# Mutations in a minibinder against MraZ

The target is the transcriptional regulator MraZ from Entotheonella.

Target sequence: MLLGEYQLSLDDKGRLSVPAALRTSLRDLYAPEDATLVVTKYFEHCLVIYPQPVWRDIETQLLELPNDPPSRAFLRQFCASATVCNLDRQGRILVPAKLRQYAGLASEALVIGMMRKLELWSPERWEAYESSANAQFDTNPNLMGLRL

Starting binder sequence: MSNEWFNSLSPDEQFQILLLIFFFLFEYSEIEDDELFFALFREKLEERGFSDEEQESIMKIFKSWRRALLRRR

Here is the predicted structure of the unmutated complex.
């Protein structure tokens, strides 16, 4: 599965090098035709990166949402932000400028393996999120099940 | 409008709530017990500081999306 926490740099064009361990895991988990990545907006103003097969499952569920104003607004924003990205020959992906702006990414990023997905955070936002989540965990044991 | 509080939020605030709803439904879809599932999602809302009234507004959308996803096979 996709695991670990990695601090990375983005270049001036918004490329980041996917860590070798994660590239190896993707190669082991998916056939070459399924190794494409999709990056999009996630809650907490970070980004999420899915392998293509997981993204297909997401697309299937997006098509099932009700035809009402919240669902239509969500689909418009979410689908418009989703970008198919491929590893280049140097093992890098390009994070589009509008997604970097949404996530507050500049020259540094944190990539977190979350089993079947990757999360991409600004280091500052990750630190704030983790501090807030730890405080909630200390006072609300029910949250353990959702984070673990 | 049936959800005046939600509709009064900025587009970004609405989107963050809808992201939370969708990804919770997607990632925890294996939980079949509705009472447990709703309670777990309410704990996420409590963690984020939503009042009881705000949680009720969010739960309307959450339940609507869950029903739609469970019925479409």
């Amino acid at each position: 599965m996709l695991l670990g926490e990695y601090q990375l740099s983005l270049d001036d064009k918004g490329r980041l090098s996917v860590p070798a361990a994660l590239r190896t895991s993707l190669r082991d988990l998916y056939a070459p035709e399924d190794a494409t990545l999709v990056v999009t907006k996630y809650f907490e103003h970070c980004l999420v990166i899915y392998p293509q097969p997981v993204w297909r499952d997401i697309e299937t569920q997006l098509l099932e949402l009700p035809n009402d104003p919240p669902s239509r607004a969500f689909l418009r924003q979410f689908c418009a932000s989703a970008t198919v990205c491929n590893l280049d020959r140097q093992g890098r992906i390009l994070v589009p400028a509008k997604l970097r702006q949404y996530a507050g990414l500049a020259s540094e990023a944190l990539v977190i393996g979350m089993m079947r997905k990757l999360e991409l955070w600004s280091p500052e936002r990750w630190e704030a999120y983790e501090s807030s989540a730890n405080a909630q965990f200390d006072t609300n044991p029910n949250l353990m099940g959702l984070r673990l | 409008m049936s959800n005046e509080w939600f509709n009064s939020l900025s587009p970004d605030e609405q989107f963050q709530i809808l992201l939370l709803i969708f990804f919770f439904l997607f990632e925890y879809s294996e939980i079949e017990d509705d009472e447990l599932f709703f309670a777990l999602f309410r704990e996420k809302l409590e963690e984020r500081g939503f009042s009881d009234e705000e949680q009720e507004s969010i739960m309307k959308i959450f339940k609507s999306w869950r029903r739609a996803l469970l019925r479409r096979r």

All structures and binding outcomes here are predicted by computation rather than measured.

## Trial 1: Val18 and Trp47

The binder receives valine in place of Leu18, which touches target Pro70 and Phe74, and tryptophan in place of Glu47, which contacts target Gln136 and Leu143. The mutant is predicted to be affinity-reducing and is set aside. Val18 keeps both partners, whereas Trp47 loses Gln136 and their backbone hydrogen bond. Neither mutation can be blamed individually.

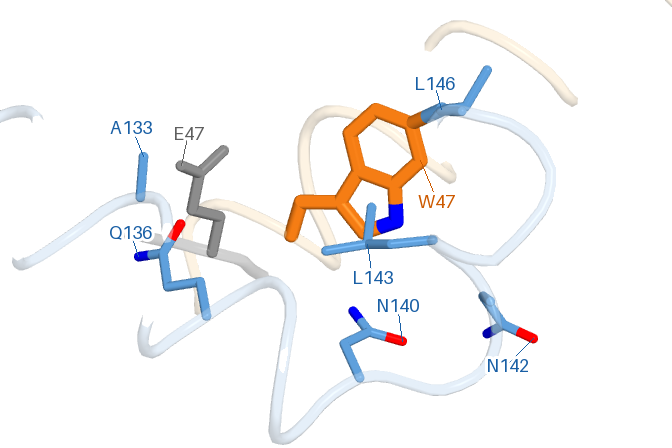
Tryptophan (orange) in place of binder Glu47 (gray), with target residues including Gln136 and Leu143 (blue). These views use one predicted model apiece and draw its polar contacts as dashes; a bond that most other predictions lack is treated as absent in the text.

## Trial 2: Asn6, Ile19 and Arg68

Asparagine goes in place of Phe6, which grazes target Pro70; isoleucine in place of Leu19, which lies against target Tyr42, Phe43, Phe74 and Phe78; and arginine in place of Ala68, beside target Pro66. With these in the sequence, predicted affinity is essentially unchanged, so the starting design stays. The binder shifts and Asn6 makes no lasting contact, but Ile19 retains all four aromatic partners and Arg68 hydrogen-bonds to the backbone of target Glu64, perhaps balancing the losses.

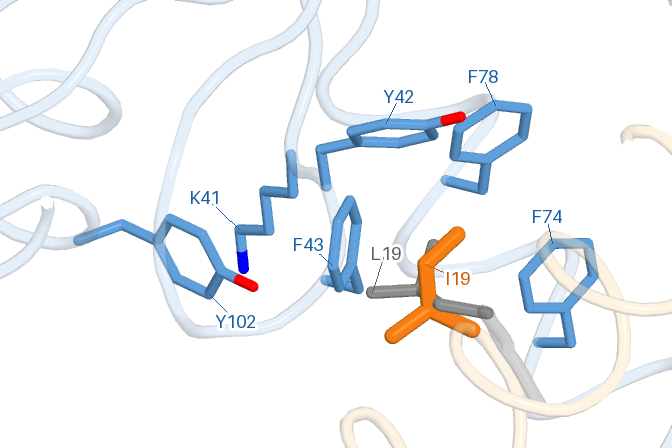
Isoleucine in place of Leu19, with target Tyr42, Phe43, Phe74 and Phe78.

## Trial 3: Ala19 and Asn28

Alanine goes in place of Leu19, facing that same aromatic cluster from helix 2, and asparagine in place of Tyr28, which touches target Leu146. Judged against the starting design, the pair confers improved predicted binding and is carried forward. Ala19 touches only target Phe43 and Asn28 has no stable partner, while binder Pro11, Asp12 and Ile61 gain contacts. Smaller side chains may let the binder settle more comfortably, although the two effects are not separated.

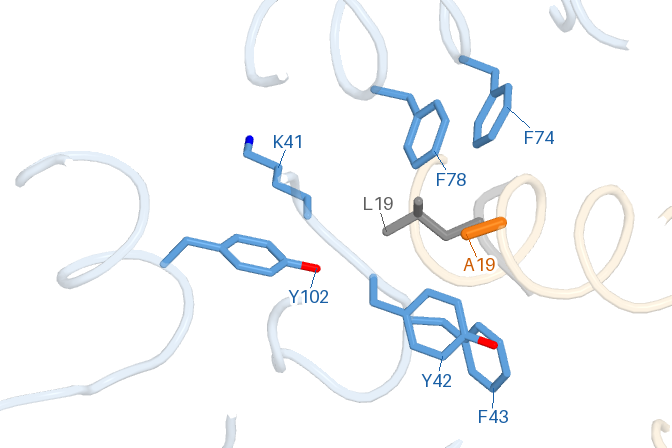
Alanine in place of Leu19, with target Phe43, Phe74 and Phe78.

## Trial 4: Trp50, Leu54 and His72

Tryptophan in place of Phe50 and leucine in place of Glu54 alter two partners of target Arg147; histidine in place of Arg72 alters a salt-bridge partner of target Glu64. The mutations leave modelled binding about unchanged and are not kept. Trp50 disengages, Leu54 only brushes target Leu146, and His72 still rests on Glu64. Both salt bridges disappear, suggesting that neither is essential.

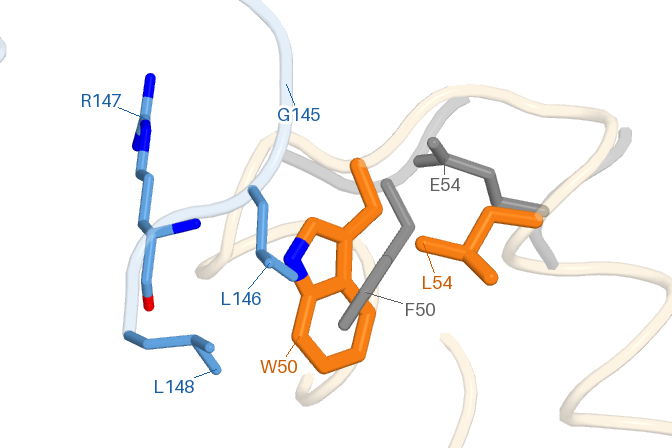
Tryptophan in place of Phe50 and leucine in place of Glu54, with target Leu146 and Arg147.

## Trial 5: Gln12 and Tyr72

Glutamine stands in place of Asp12, which hydrogen-bonds to target His45, and tyrosine in place of Arg72, the partner of target Glu64. Prediction classes this mutant as affinity-neutral, and it is not adopted. Gln12 loses contact, while Tyr72 lies against target Thr60 and Glu64. New hydrogen bonds elsewhere may offset those lost.

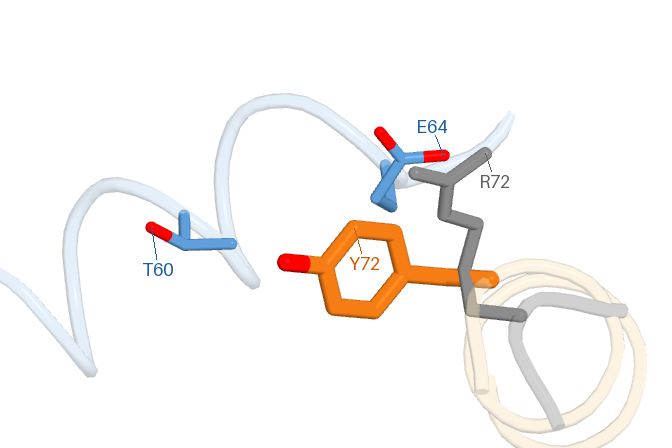
Tyrosine in place of Arg72, with target Thr60 and Glu64.

## Trial 6: Val11, Trp50 and Ile68

Valine goes in place of Pro11, whose backbone hydrogen-bonds to target Gln77; tryptophan in place of Phe50, beside target Arg147; and isoleucine in place of Ala68, beside target Pro66. Once these are present, affinity is expected to be far lower. The binder sits differently, and of the three only Ile68 keeps its contact. Beta-branched valine and isoleucine may disturb their helices, but the cause is unresolved.

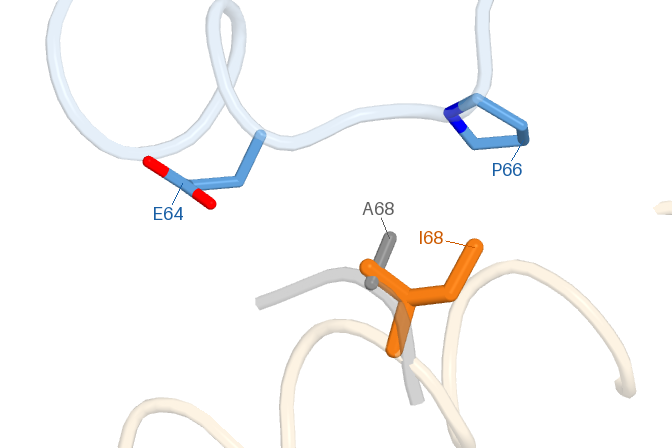
Isoleucine in place of Ala68, with target Glu64 and Pro66.

## Trial 7: Gln1, Glu11 and His48

This trial puts glutamine in place of Met1, which touches target Pro70; glutamate in place of Pro11, bonded to target Gln77; and histidine in place of Arg48, which salt-bridges target Glu44. Judged against the best design so far, the set confers no clear change in predicted binding and is dropped. Gln1 disengages, but Glu11 keeps the backbone bond and His48 hydrogen-bonds to Glu44, plausibly preserving enough polar contact.

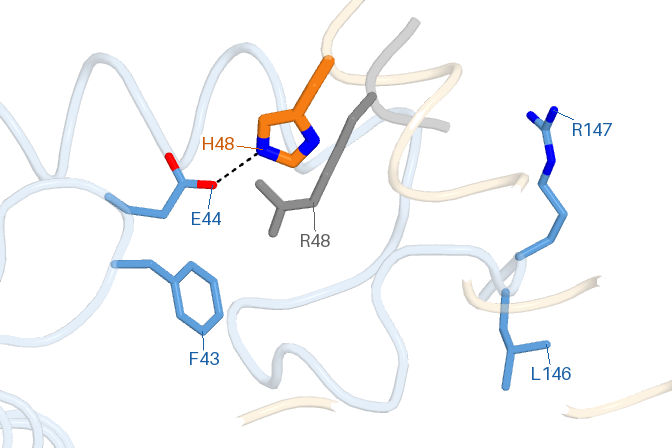
Histidine in place of Arg48, with target Glu44 and Arg147.

## Trial 8: Asn15, Gly22 and Tyr50

The mutations are asparagine in place of Phe15, glycine in place of Phe22 and tyrosine in place of Phe50. Phe15 nestles among target residues including Tyr42, Phe74 and Phe78; Phe22 meets target Ile58, Gln61, Leu62 and Phe74; Phe50 touches target Arg147. Together the mutations weaken predicted binding. The binder shifts, Asn15 retains only target Gln77 and Phe78, Gly22 scarcely reaches Phe74, and Tyr50 disengages. Lost hydrophobic burial along helix 2 is the likely cost.

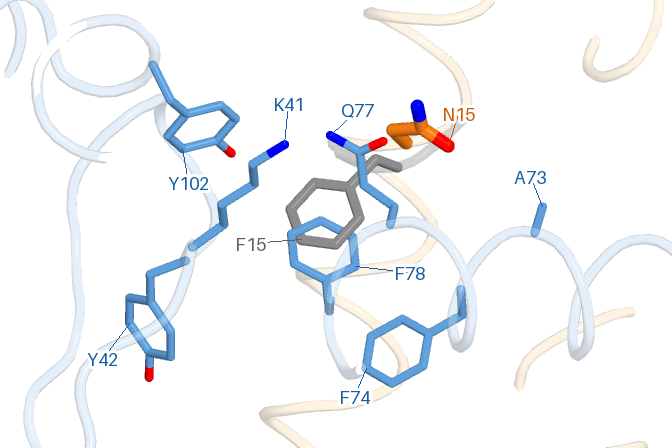
Asparagine in place of Phe15, with target Phe74, Gln77 and Phe78.

## Trial 9: Leu16 and Trp64

Leucine goes in place of Gln16, which hydrogen-bonds to target His45, Tyr102 and the Glu44 backbone, and tryptophan in place of Ser64, which skims target Pro66 and Asp68. The computed classification is affinity-reducing. Trp64 engages both neighbours and Leu16 rests against target Phe43 and His45, but leucine's side chain cannot hydrogen-bond, and binder Asp12 also loses His45. The broken polar network probably outweighs the added packing.

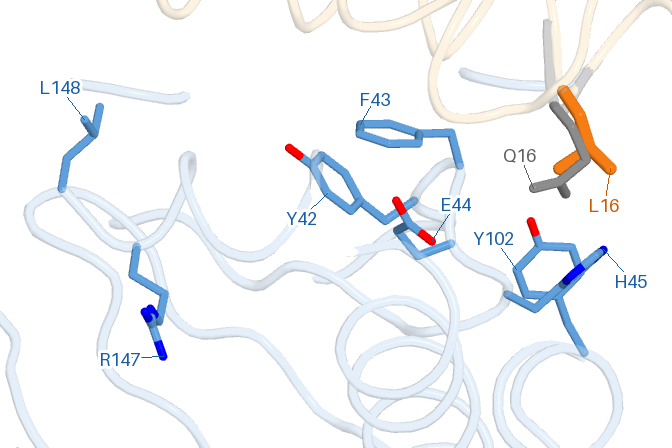
Leucine in place of Gln16, with target Glu44, His45 and Tyr102.

## Trial 10: Asp5, Tyr16 and Gln26

Aspartate stands in place of Trp5, which grazes target Arg147; tyrosine in place of the hydrogen-bonding Gln16; and glutamine in place of Phe26, which covers target Asp57, Ile58 and Gln61. With these in the sequence, predicted affinity is lower. Asp5 has no stable contact, Tyr16 meets target Phe43 and His45 without hydrogen bonds, and Gln26 retains only Ile58. Both polar and hydrophobic losses may contribute.

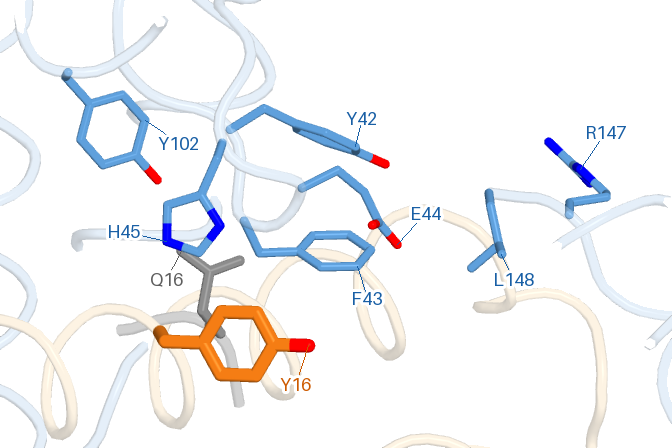
Tyrosine in place of Gln16, with target Phe43, His45 and Tyr102.

## Trial 11: Glu11, Asp23 and Gln48

Glutamate goes in place of Pro11, bonded to target Gln77; aspartate in place of Phe23, which contacts target Tyr42, Phe43, Tyr50 and Phe78; and glutamine in place of Arg48, paired with target Glu44. Against the best design so far, the combination confers improved modelled binding, and all three mutations are carried forward.

Glu11 preserves the backbone bond, and Gln48 moves to target Leu146. Asp23 still touches Tyr42 and Phe43, takes over a hydrogen bond to Tyr42 from binder Glu27, and salt-bridges target Lys117. A carboxylate plausibly suits this aromatic patch because a hydroxyl and a positive charge border it, though no variant isolates its contribution.

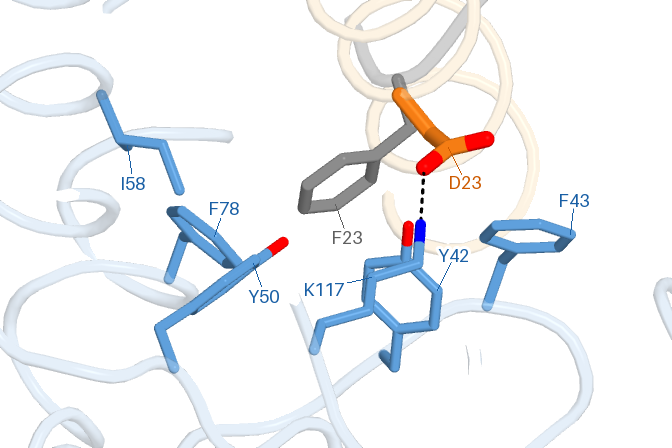
Aspartate in place of Phe23, with target Tyr42, Phe43 and Lys117.

## Trial 12: Val17 and Gln47

Valine goes in place of Ile17, which has no lasting target contact, and glutamine in place of Glu47, which now only brushes target Pro141. The pair leaves predicted binding about unchanged and is not retained. Neither new residue engages the target, which probably explains the indifference.

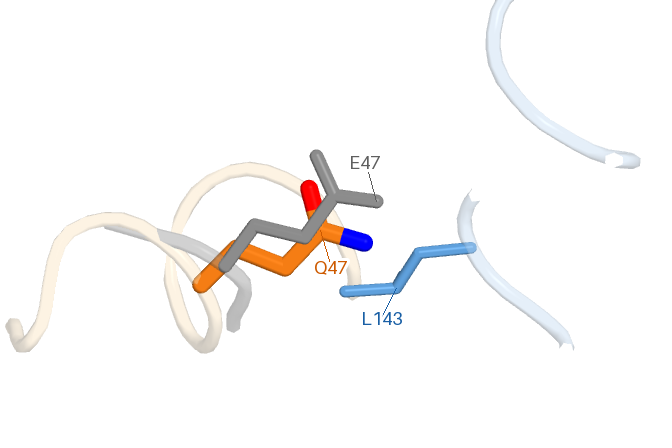
Glutamine in place of Glu47, with target Leu143.

## Trial 13: Thr34 and Ser68

Threonine stands in place of Asp34, off the interface in helix 3, and serine in place of Ala68, against target Pro66. This mutant is computed to be affinity-neutral and is set aside. Ser68 keeps Pro66 and hydrogen-bonds to the backbone of target Glu64, perhaps merely replacing a bond to water.

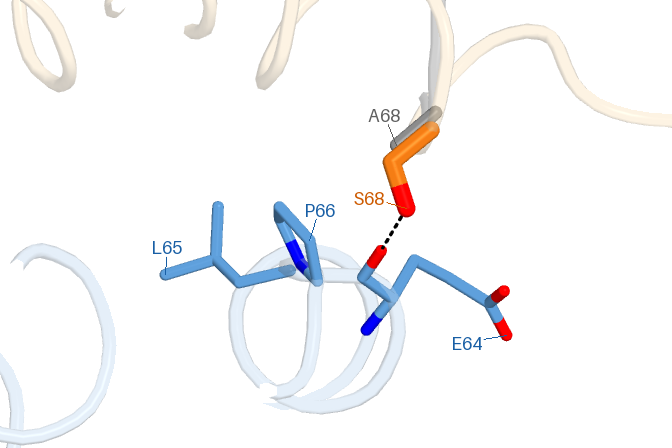
Serine in place of Ala68, with target Glu64, Leu65 and Pro66.

## Trial 14: Lys13 and Gln47

Lysine goes in place of Glu13, which lacks a target partner, and glutamine in place of Glu47, at the edge of target Pro141. With both present, expected affinity is much the same, and neither is kept. Gln47 grazes target Gln136 and Lys13 remains unpaired, so the charge reversal apparently goes unfelt.

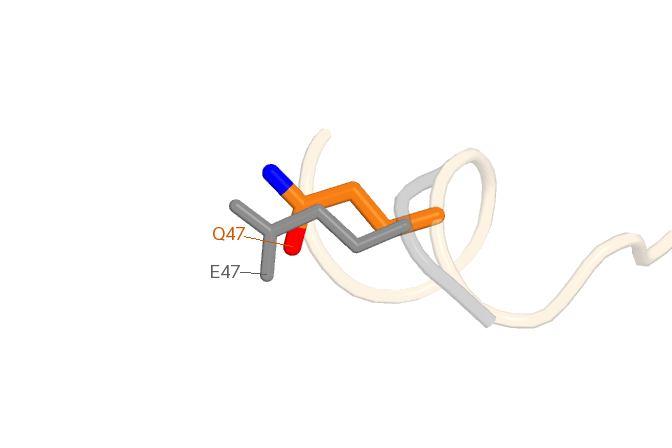
Glutamine in place of Glu47, with no target residue near enough to show.

## Trial 15: Val44 and Gln47

Valine in place of Lys44, now without stable target contact, accompanies glutamine in place of Glu47, near target Pro141. Relative to the best design so far, they confer no appreciable change in predicted binding and are dropped. Val44 stays unengaged, while Gln47 touches target Leu143 and makes a backbone hydrogen bond to target Gln136. These peripheral contacts seem to add little.

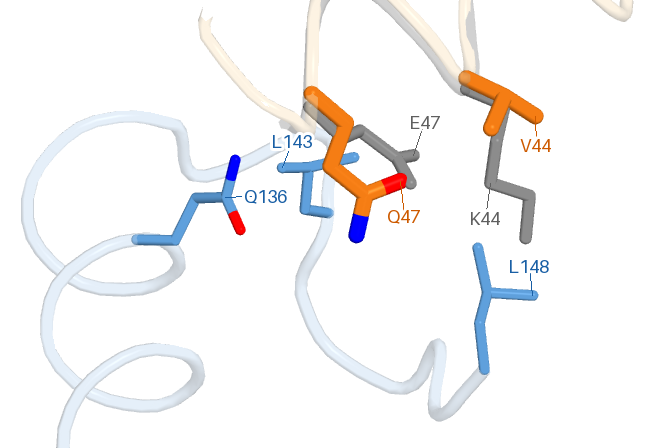
Valine in place of Lys44 and glutamine in place of Glu47, with target Gln136, Leu143 and Leu148.

## Trial 16: Ala16, Thr20 and Trp26

Alanine goes in place of Gln16, bonded to target Glu44, His45 and Tyr102; threonine in place of Leu20, against target Phe43; and tryptophan in place of Phe26, which spans target Val54, Asp57, Ile58, Gln61 and Arg116. The set weakens modelled binding. Ala16 and Thr20 hardly reach Phe43, Trp26 loses Val54 and Asp57, and binder Asp12 releases His45. The polar network is again implicated, though poorer packing may share the blame.

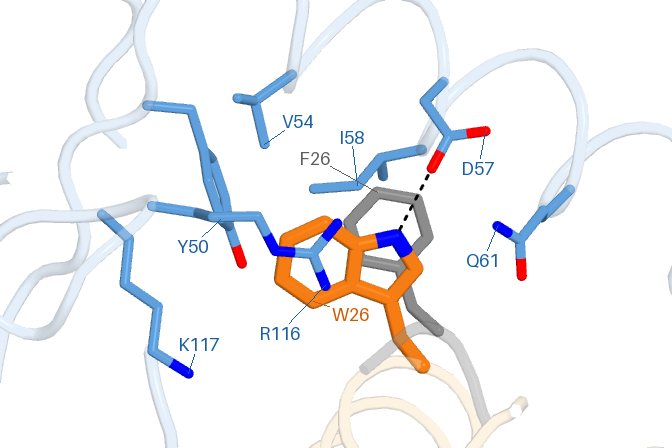
Tryptophan in place of Phe26, with target Ile58, Gln61 and Arg116.

## Trial 17: Gln1 and Gly18

Glutamine stands in place of Met1, now free of the target, and glycine in place of Leu18, against target Pro70 and Phe74. The predicted classification is affinity-neutral, and the pair is not adopted. Gly18 only skims Phe74, but binder Phe6, Gln14 and Ala19 gain nearby contacts that may compensate.

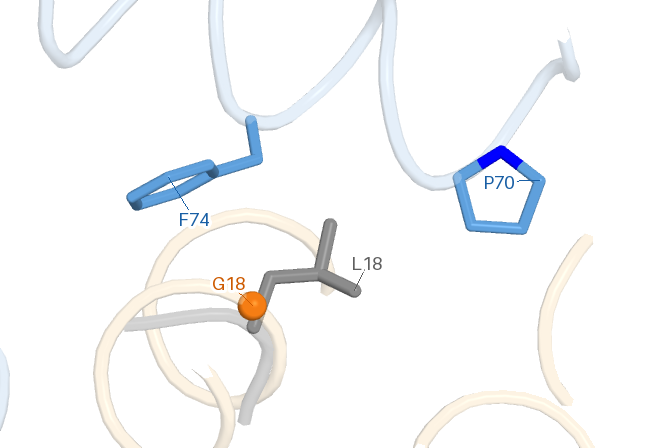
Glycine in place of Leu18, with target Pro70 and Phe74.

## Trial 18: Asn22 and Trp23

Asparagine goes in place of Phe22, lodged among target Ile58, Gln61, Leu62 and Phe74, and tryptophan in place of Asp23, bonded to target Tyr42 and Lys117. Once both are present, predicted affinity is lower. Asn22 keeps only Phe74, and Trp23 touches target Tyr42 and Phe43 without the hydrogen bond or salt bridge. Either loss could explain the decline.

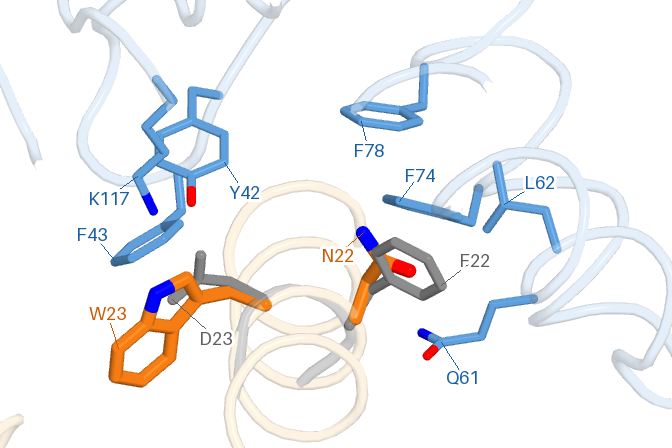
Asparagine in place of Phe22 and tryptophan in place of Asp23, with target Tyr42, Phe74 and Lys117.

## The resulting design

The best design overall comes from trial 11 and is predicted to bind far better than the start, with a confidently modelled interface. It carries glutamate in place of Pro11, alanine in place of Leu19, aspartate in place of Phe23, asparagine in place of Tyr28 and glutamine in place of Arg48.

Final binder sequence: MSNEWFNSLSEDEQFQILALIFDFLFENSEIEDDELFFALFREKLEEQGFSDEEQESIMKIFKSWRRALLRRR

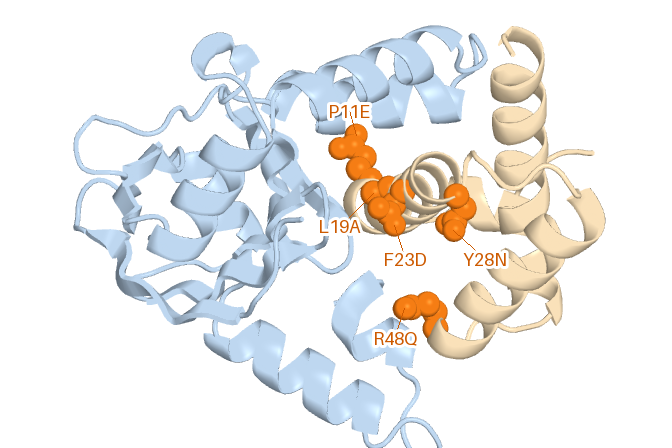
The final complex, with the target pale blue, the binder pale orange and side chains that differ from the start as orange spheres.

## What MraZ wants from a binder

The predictions favor an interface carried by helix 2, although mutations always came in groups, so individual roles are inferred. Binder Phe15, Phe22 and Phe26 supply aromatic bulk for the hydrophobic surface around target Ile58, Phe74 and Phe78. Gln16 supplies an amide for target Glu44, His45 and Tyr102. The favored combinations also put a small residue at binder position 19 and a carboxylate at 23, facing target Tyr42 and Lys117. From helix 4, Trp65 contacts target Leu65, Pro66, Ser71 and Phe74, but is never varied.

Binder positions 13, 17, 34, 44 and 72 appear tolerant. The predictions disfavor combinations that replace Gln16 with alanine, leucine or tyrosine, exchange the three central phenylalanines for small or polar residues, or put beta-branched residues at both 11 and 68.